# Reshaping a nanobody's interface with a DUF2507 protein

An arginine stands on a loop of the target, a DUF2507 domain-containing protein from Bacillaceae, with an aspartate as its next neighbour. A binder meets opposite charges side by side there, and hydrophobic and small polar residues elsewhere in the site.

Target sequence: MQKERLALNHALMIEMVRSNGVQDSEFLQMLENGNSAGFERFGEGIPDWQTLIDFYNGDPDKLRNAIQTGYRITFLTKGALKSLLGIKFGLERDVAFRDGGYYLDQVKLSGNQLKELKEIISANWEIIEENQNDSMYELRIALINPPGE

Starting nanobody: QVQLQESGGGLVQAGGSLRLSCAASGSTSSIYLMGWYRQAPGKEREFVAGIASNGRTNYADSVKGRFTISRDNAKNTVYLQMNSLKPEDTAVYYCAVTFAILAPGRPMLLDDVDYWGQGTQVTVSS

The two are predicted to dock like this:
Amino acid sequence: MQKERLALNHALMIEMVRSNGVQDSEFLQMLENGNSAGFERFGEGIPDWQTLIDFYNGDPDKLRNAIQTGYRITFLTKGALKSLLGIKFGLERDVAFRDGGYYLDQVKLSGNQLKELKEIISANWEIIEENQNDSMYELRIALINPPGE
Amino acid sequence: QVQLQESGGGLVQAGGSLRLSCAASGSTSSIYLMGWYRQAPGKEREFVAGIASNGRTNYADSVKGRFTISRDNAKNTVYLQMNSLKPEDTAVYYCAVTFAILAPGRPMLLDDVDYWGQGTQVTVSS
């Protein structure tokens, strides 16, 4: 089954809701209600929650499918990738990994977390597995076509 | 991909005003923060002002009360109104955007910037 493709902002919003302990069924009910105020508890004003509700209203099957069966991000900037690692996997930006310009280095994920990342990460990033120690992987995540090459 | 085009720089007398603009084009629907940095000769690039998609603003202490950032979401354009300009405001001013979600009130760090403009020169003569 082909996964839905999401813009990075919608993917980050999904993961922000999930990271706050909201089950997918409750999340879908909140989207049906259409009230952006209900999302403000997850981050007042920083993500524009109305854009997620607008997406749902315009194509409810697509967003529902993305939540229920999975998604892949169409394109991630480095900034959005750092946010994804923090929101979804608890990797504190600028502390838990190193920013090398066109790559992130020393990214440590469990096998399950690595599998999840591989399922959603956009095609502009390559995951390089540098080490495995016990149940943990140390990764470099590098931009495939960095500017200025 | 996002491209940034700055305008509005120039030469101005101390105490004067300038208004900078930066238009973003390309895949802009997801930009969370837009802002301005500046770099004087021989100095590091420093944060000036930022504005989130919801209108929330943040300013460097050195420009508070003199500079006002605003945003036109329909045009994907950010503005910097610079009043009461001082010779120490002389610098190249760079437009910056990020798709990162940052904590409230935290300035956009240099490493958080996803795209930079080419820069526009502001020169304040005494």

Every structure here was predicted, and every verdict on binding was computed from those models rather than measured. Numbering runs sequentially along each chain, without an antibody scheme.

At the start, the binder's Asp112 paired with that arginine, target Arg93, while CDR1 met target Leu8 and Asn9. Each round was compared with the best design so far, called the reference. Substituted residues always belong to the binder, and the partners they touch belong to the target.

## Round 1: Asn54Gln/Ile101Phe

Asn54 in CDR2 lay against Gly45 and hydrogen-bonded to its backbone. Ile101 in CDR3 touched Leu12, Met16 and Ile46, with a backbone hydrogen bond to Ser83. The predicted effect on binding was unfavorable, and the starting design stayed.

Both hydrogen bonds survived, but Gln54 lost its packing and Phe101 met Asn9, Leu12, Met13 and Pro47. Either larger side chain may have fitted less well.

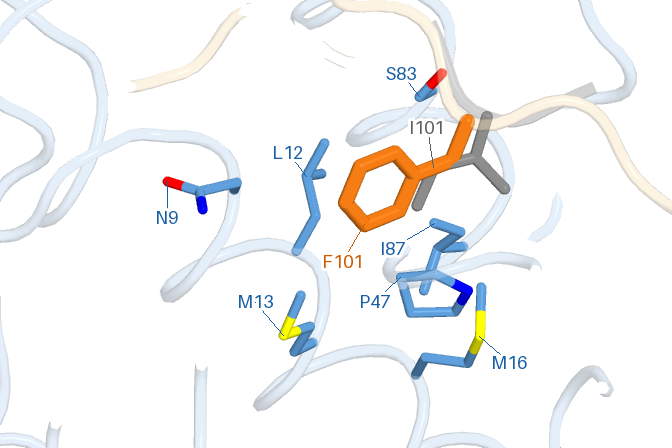
Ile101Phe, with the old side chain gray, the new one orange and target residues, including Leu12, Met13 and Met16, blue. In every panel, a dashed line is a polar contact in that particular model; the text goes by what most predictions agree on, which may be fewer bonds.

## Round 2: Phe99His

Phe99 in CDR3 rested against Leu8 and Thr77. The modelled interaction benefited greatly, and this variant became the reference.

His99 kept both partners, while binder Tyr32 and Asn54 gained contact with target Ile46, and binder Leu102 with target Arg93. A smaller, more polar ring plausibly suited a spot shared between a leucine and a threonine's hydroxyl.

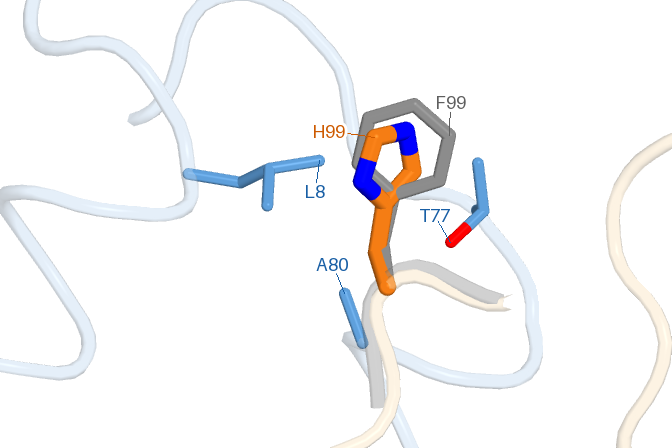
Phe99His beside target Leu8, Thr77 and Ala80.

## Round 3: Ser29Lys/Ala100Asp

Ser29 in CDR1 only grazed Asn9, and Ala100 in CDR3 sat against Gly79 on a helix. The pair was predicted to make a much looser binder and was dropped.

The variant could not be placed reliably, so no contacts showed which new charge caused the trouble.

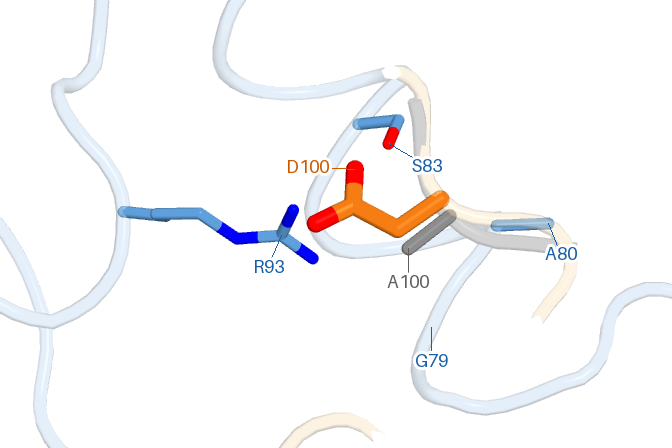
Ala100Asp laid onto the reference pose, near target Gly79, Ser83 and Arg93.

## Round 4: Asp112Glu

In the reference, Asp112 of CDR3 formed a salt bridge with Lys82 and lay near the like-charged Asp94. The computed call was strongly unfavorable, so aspartate stayed.

Glu112 paired with Arg93 instead and remained close to Asp94. Since the charge was unchanged, the extra methylene probably placed it badly.

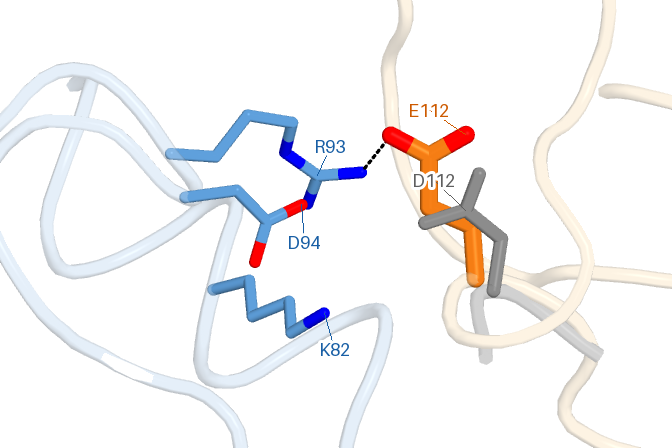
Asp112Glu among target Lys82, Arg93 and Asp94.

## Round 5: Ser30Thr

Ser30 in CDR1 leaned on Asn9. The predicted interaction suffered badly, and serine was retained.

Thr30 still touched Asn9, and binder Ile101 added target Pro47, so the contacts did not explain the loss. A branched side chain may have constrained the loop.

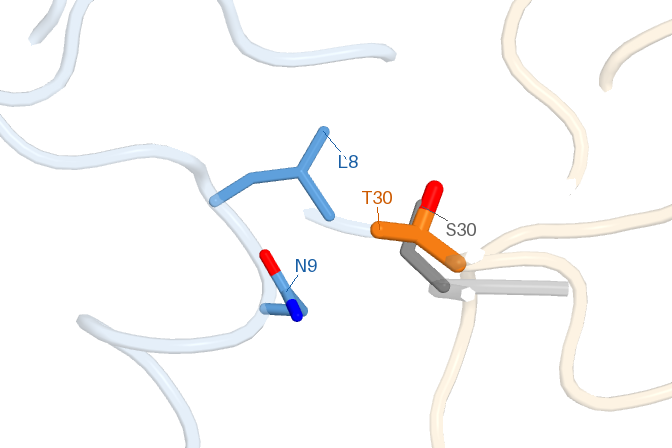
Ser30Thr next to target Leu8 and Asn9.

## Round 6: Tyr32Phe/Ile101Thr/Asp111Lys

Tyr32 in CDR1 covered Ile46 and Pro47, while Ile101 touched Leu12 and Met16. Asp111 in CDR3 paired with Lys82, near Asp94 and Asp99. The variant was expected to bind far more loosely and was set aside.

No dependable binding mode emerged. Losing a hydroxyl, making a hydrophobic contact polar and reversing a charge could each have contributed.

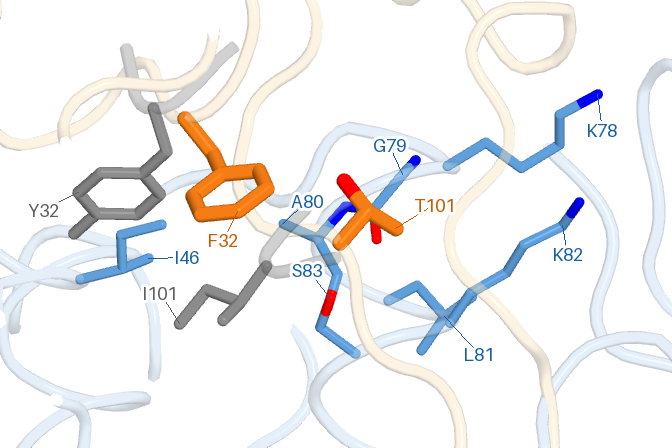
Ile101Thr and Tyr32Phe overlaid on the reference pose, with target Ile46, Lys82 and Ser83.

## Round 7: Ser30Thr/Ile101Val/Leu102Ile

Ser30 met Asn9, Ile101 met Leu12 and Met16, and neighbouring Leu102 lay along Arg93. The predicted verdict was strongly unfavorable, leaving the reference unchanged.

Thr30 kept Asn9, Val101 traded its two hydrophobic partners for Ile46, and Ile102 only brushed Gly45. Ser30Thr had been very costly alone, so the other substitutions could not be judged separately.

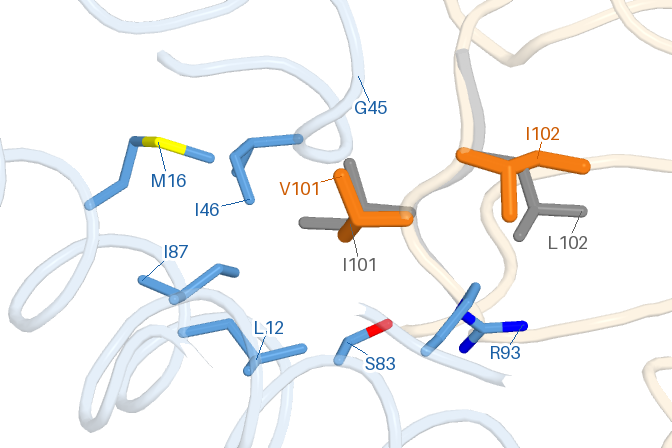
Ile101Val and Leu102Ile with target Leu12, Met16, Ile46 and Arg93.

## Round 8: Asn54Leu/Asp112Phe

Asn54 rested on Ile46, and Asp112 paired with Lys82. The computed interaction suffered heavily, and neither substitution was kept.

The variant's position on the target was uncertain. Phenylalanine cannot form a salt bridge, a plausible cost, though Leu54 may also have mattered.

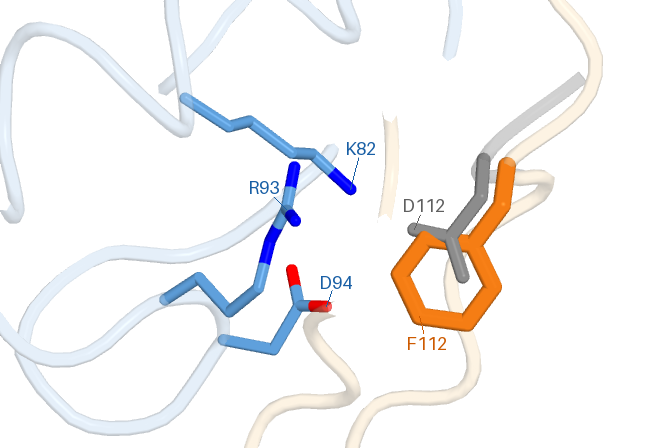
Asp112Phe superimposed on the reference pose, near target Lys82, Arg93 and Asp94.

## Round 9: Ser53Thr/Ala100Asp/Leu109Arg

Ser53 in CDR2 skimmed Gly45 and Ile46, Ala100 touched Gly79, and Leu109 in CDR3 had no consistent partner. Together the substitutions gave a tighter predicted binder, which became the reference.

Thr53 hydrogen-bonded to the Ile46 backbone, Asp100 formed a salt bridge with Arg93, and Arg109 formed another with Asp94. Binder His99 also gained a hydrogen bond to target Thr77. Matching both adjacent charges probably helped, although no substitution was isolated. Asp100, rejected alongside Lys29, was acceptable in this company.

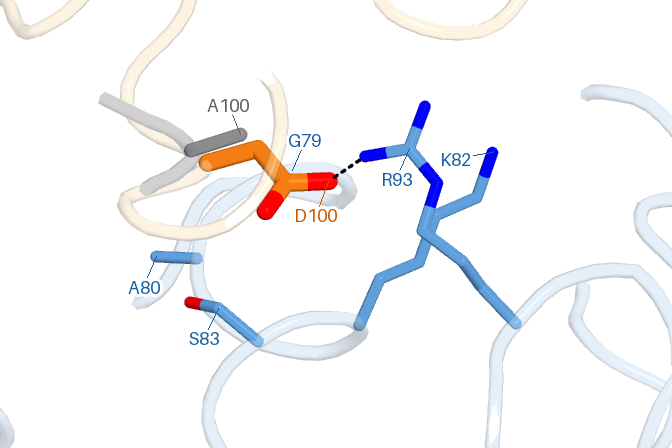
Ala100Asp with target Gly79, Lys82, Ser83 and Arg93.

## Round 10: His99Asn/Asp100Ala/Arg109Leu

His99 touched Leu8, Thr77 and Ala80, while Asp100 and Arg109 held Arg93 and Asp94. The modelled effect was unfavorable, and the reference stood.

Both salt bridges vanished. Asn99 still hydrogen-bonded to Thr77 but packed only against Leu8. Lost charge pairing, the missing ring or both could account for the decline.

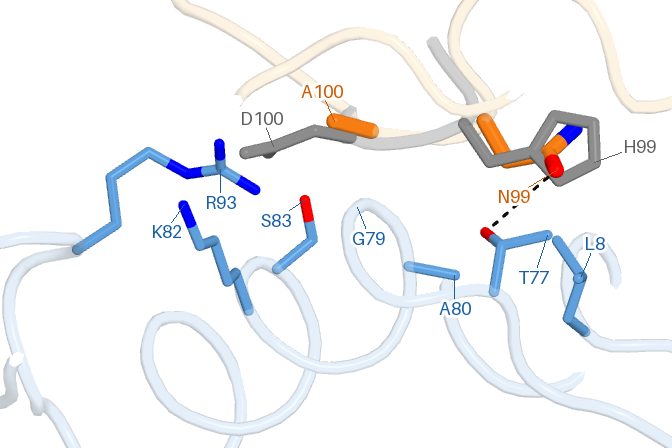
His99Asn and Asp100Ala near target Leu8, Thr77, Gly79 and Arg93.

## Round 11: Pro104Asp

Pro104 in CDR3 sat against Ile46. The predicted interaction suffered, so proline remained.

Asp104 scarcely reached Ile46, and binder His99 lost its hydrogen bond to target Thr77. A carboxylate, which prefers water or polar partners, was probably a poor neighbour for isoleucine.

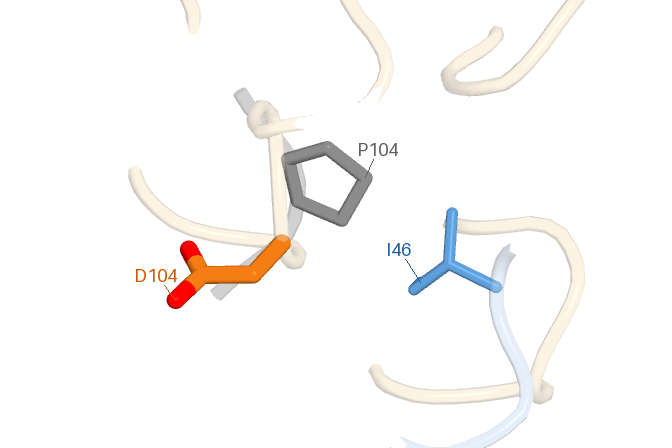
Pro104Asp beside target Ile46.

## Round 12: Tyr32Asn/His99Met/Arg106Tyr

Tyr32 touched Ile46, His99 hydrogen-bonded to Thr77, and Arg106 in CDR3 lay near the similarly charged Arg93. The variant was computed to be a far looser binder and was discarded.

The nanobody shifted on the target. Asn32 and Tyr106 made only glancing contact with Ile46, and Met99 kept Leu8 and Thr77 without the hydrogen bond. Any relief from charge repulsion was apparently outweighed.

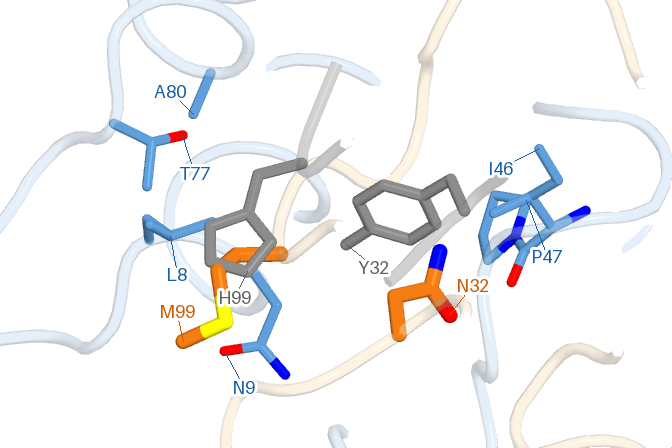
His99Met and Tyr32Asn with target Leu8, Ile46 and Thr77.

## Round 13: Ala103Gln/Asp112Glu/Asp114His

Within CDR3, Ala103 grazed Arg93, Asp112 now paired with it, and Asp114 hydrogen-bonded to Thr77 and the backbone of Lys78 and Gly79. The predicted call was strongly unfavorable, and nothing carried forward.

No trustworthy arrangement was found. Asp112Glu had already hurt alone, leaving the other two substitutions' effects unresolved.

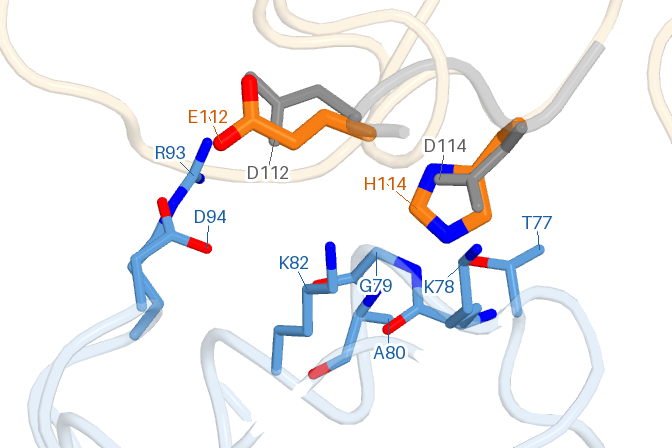
Asp114His and Asp112Glu laid onto the reference pose, near target Thr77, Gly79 and Arg93.

## Round 14: Pro104Ala

Pro104 still rested against Ile46. The modelled interaction was essentially unaffected, and the reference was kept.

Ala104 preserved that contact, with a few gains and losses elsewhere. The proline ring therefore seemed dispensable when a small, uncharged residue replaced it.

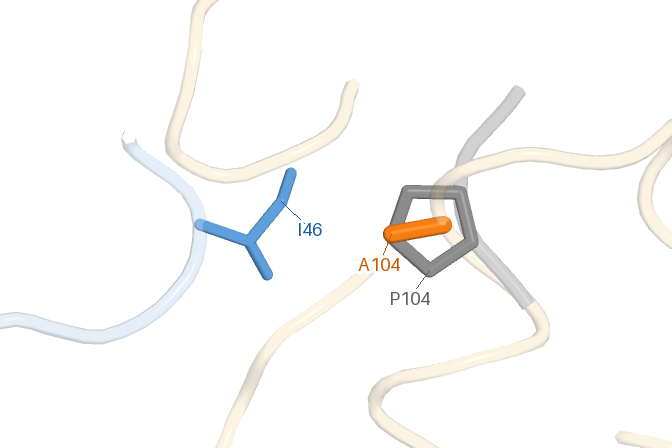
Pro104Ala beside target Ile46.

## Round 15: Asn54Leu/Arg109Phe/Asp114Trp

Asn54 hydrogen-bonded to the Glu44 backbone, Arg109 paired with Asp94, and Asp114 engaged Thr77 through Gly79. The prediction was a much looser binder, so the reference held.

The model settled on no reliable placement. None of the three hydrophobic replacements could readily reproduce the old polar bonds, which likely contributed.

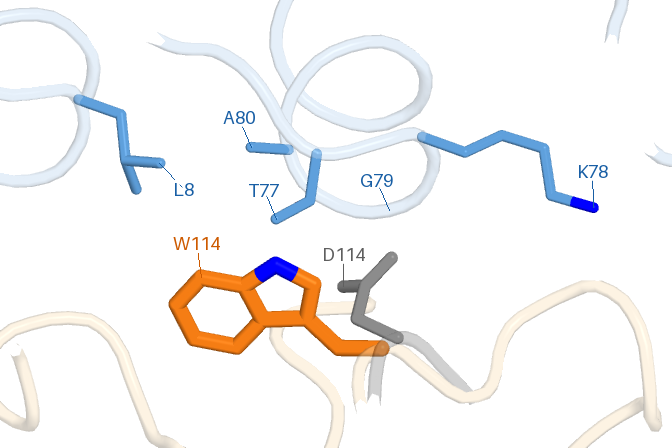
Asp114Trp overlaid on the reference pose, with target Thr77, Lys78 and Gly79.

## Round 16: Ser29Tyr/Asp112Gln/Tyr115Arg

Ser29 brushed Asn9, Asp112 paired with Arg93, and Tyr115 at the end of CDR3 leaned on Thr77. The computed verdict was strongly unfavorable, and the variant was dropped.

The complex was too uncertain to interpret. Added bulk, a neutralized acid and a lost aromatic ring were all possible causes.

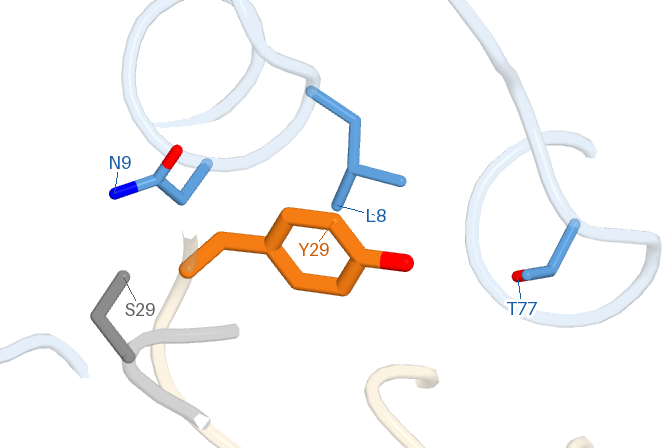
Ser29Tyr superimposed on the reference pose, near target Leu8, Asn9 and Thr77.

## Round 17: Tyr32Val/Pro104Thr

Tyr32 and Pro104 both touched Ile46. The predicted interaction benefited, making this variant the reference.

Val32 and Thr104 both kept that contact. Binder Ser30 regained its hydrogen bond to target Asn9, and the binder's Leu102 backbone bonded to target Ser83, although binder Thr53 and Asp114 each lost a bond to the target backbone. The compact, branched pair may have let the loops settle better, but neither could be credited alone.

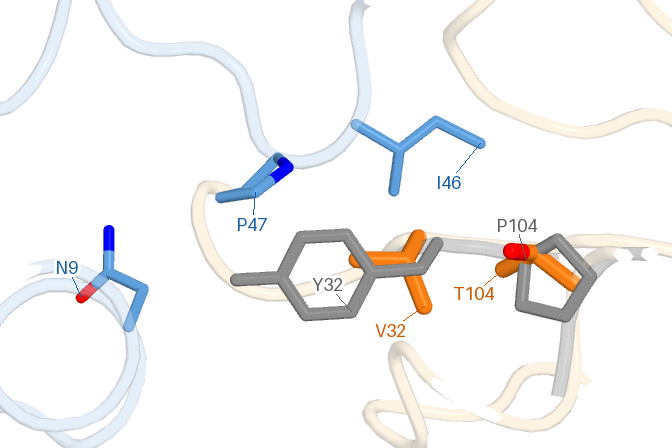
Tyr32Val and Pro104Thr with target Asn9, Ile46 and Pro47.

## What the predictions favored

The best design came from round 17 and carried Tyr32Val/Ser53Thr/Phe99His/Ala100Asp/Pro104Thr/Leu109Arg. It was predicted to bind far better than the starting nanobody, with a confidently modelled interface.

Final nanobody: QVQLQESGGGLVQAGGSLRLSCAASGSTSSIVLMGWYRQAPGKEREFVAGIATNGRTNYADSVKGRFTISRDNAKNTVYLQMNSLKPEDTAVYYCAVTHDILATGRPMRLDDVDYWGQGTQVTVSS

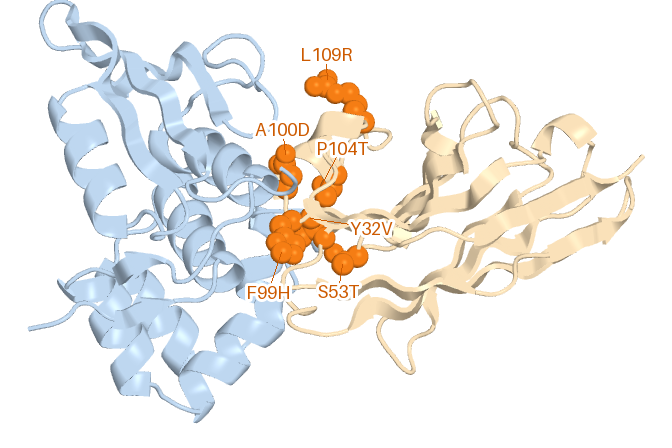
The final complex, with the target pale blue, the binder pale orange and side chains that differ from the start as orange spheres.

CDR3 carried most of the interface. The clearest predicted preference was for histidine at binder position 99, against target Leu8 and Thr77. Binder Asp114 and Tyr115 shared that threonine, Ile101 supplied an aliphatic side chain for target Leu12 and Met16, and Leu102 lay along the target helix from Ser83 to Ile87. Those four were changed only in combinations, all predicted to be worse.

At target Arg93 and Asp94, the predictions favored complementary charges from binder Asp100 and Arg109, which arrived together with Thr53. Around target Ile46, they favored compact, uncharged side chains at binder positions 32 and 104, with Asn54 retained to bond to the target backbone.

The predictions argued against aspartate at binder position 104 and against combinations that exchanged polar contacts for bulky hydrophobic groups. They also favored leaving binder Ser30 and Asp112 alone, since a single extra carbon at either position brought a large computed loss.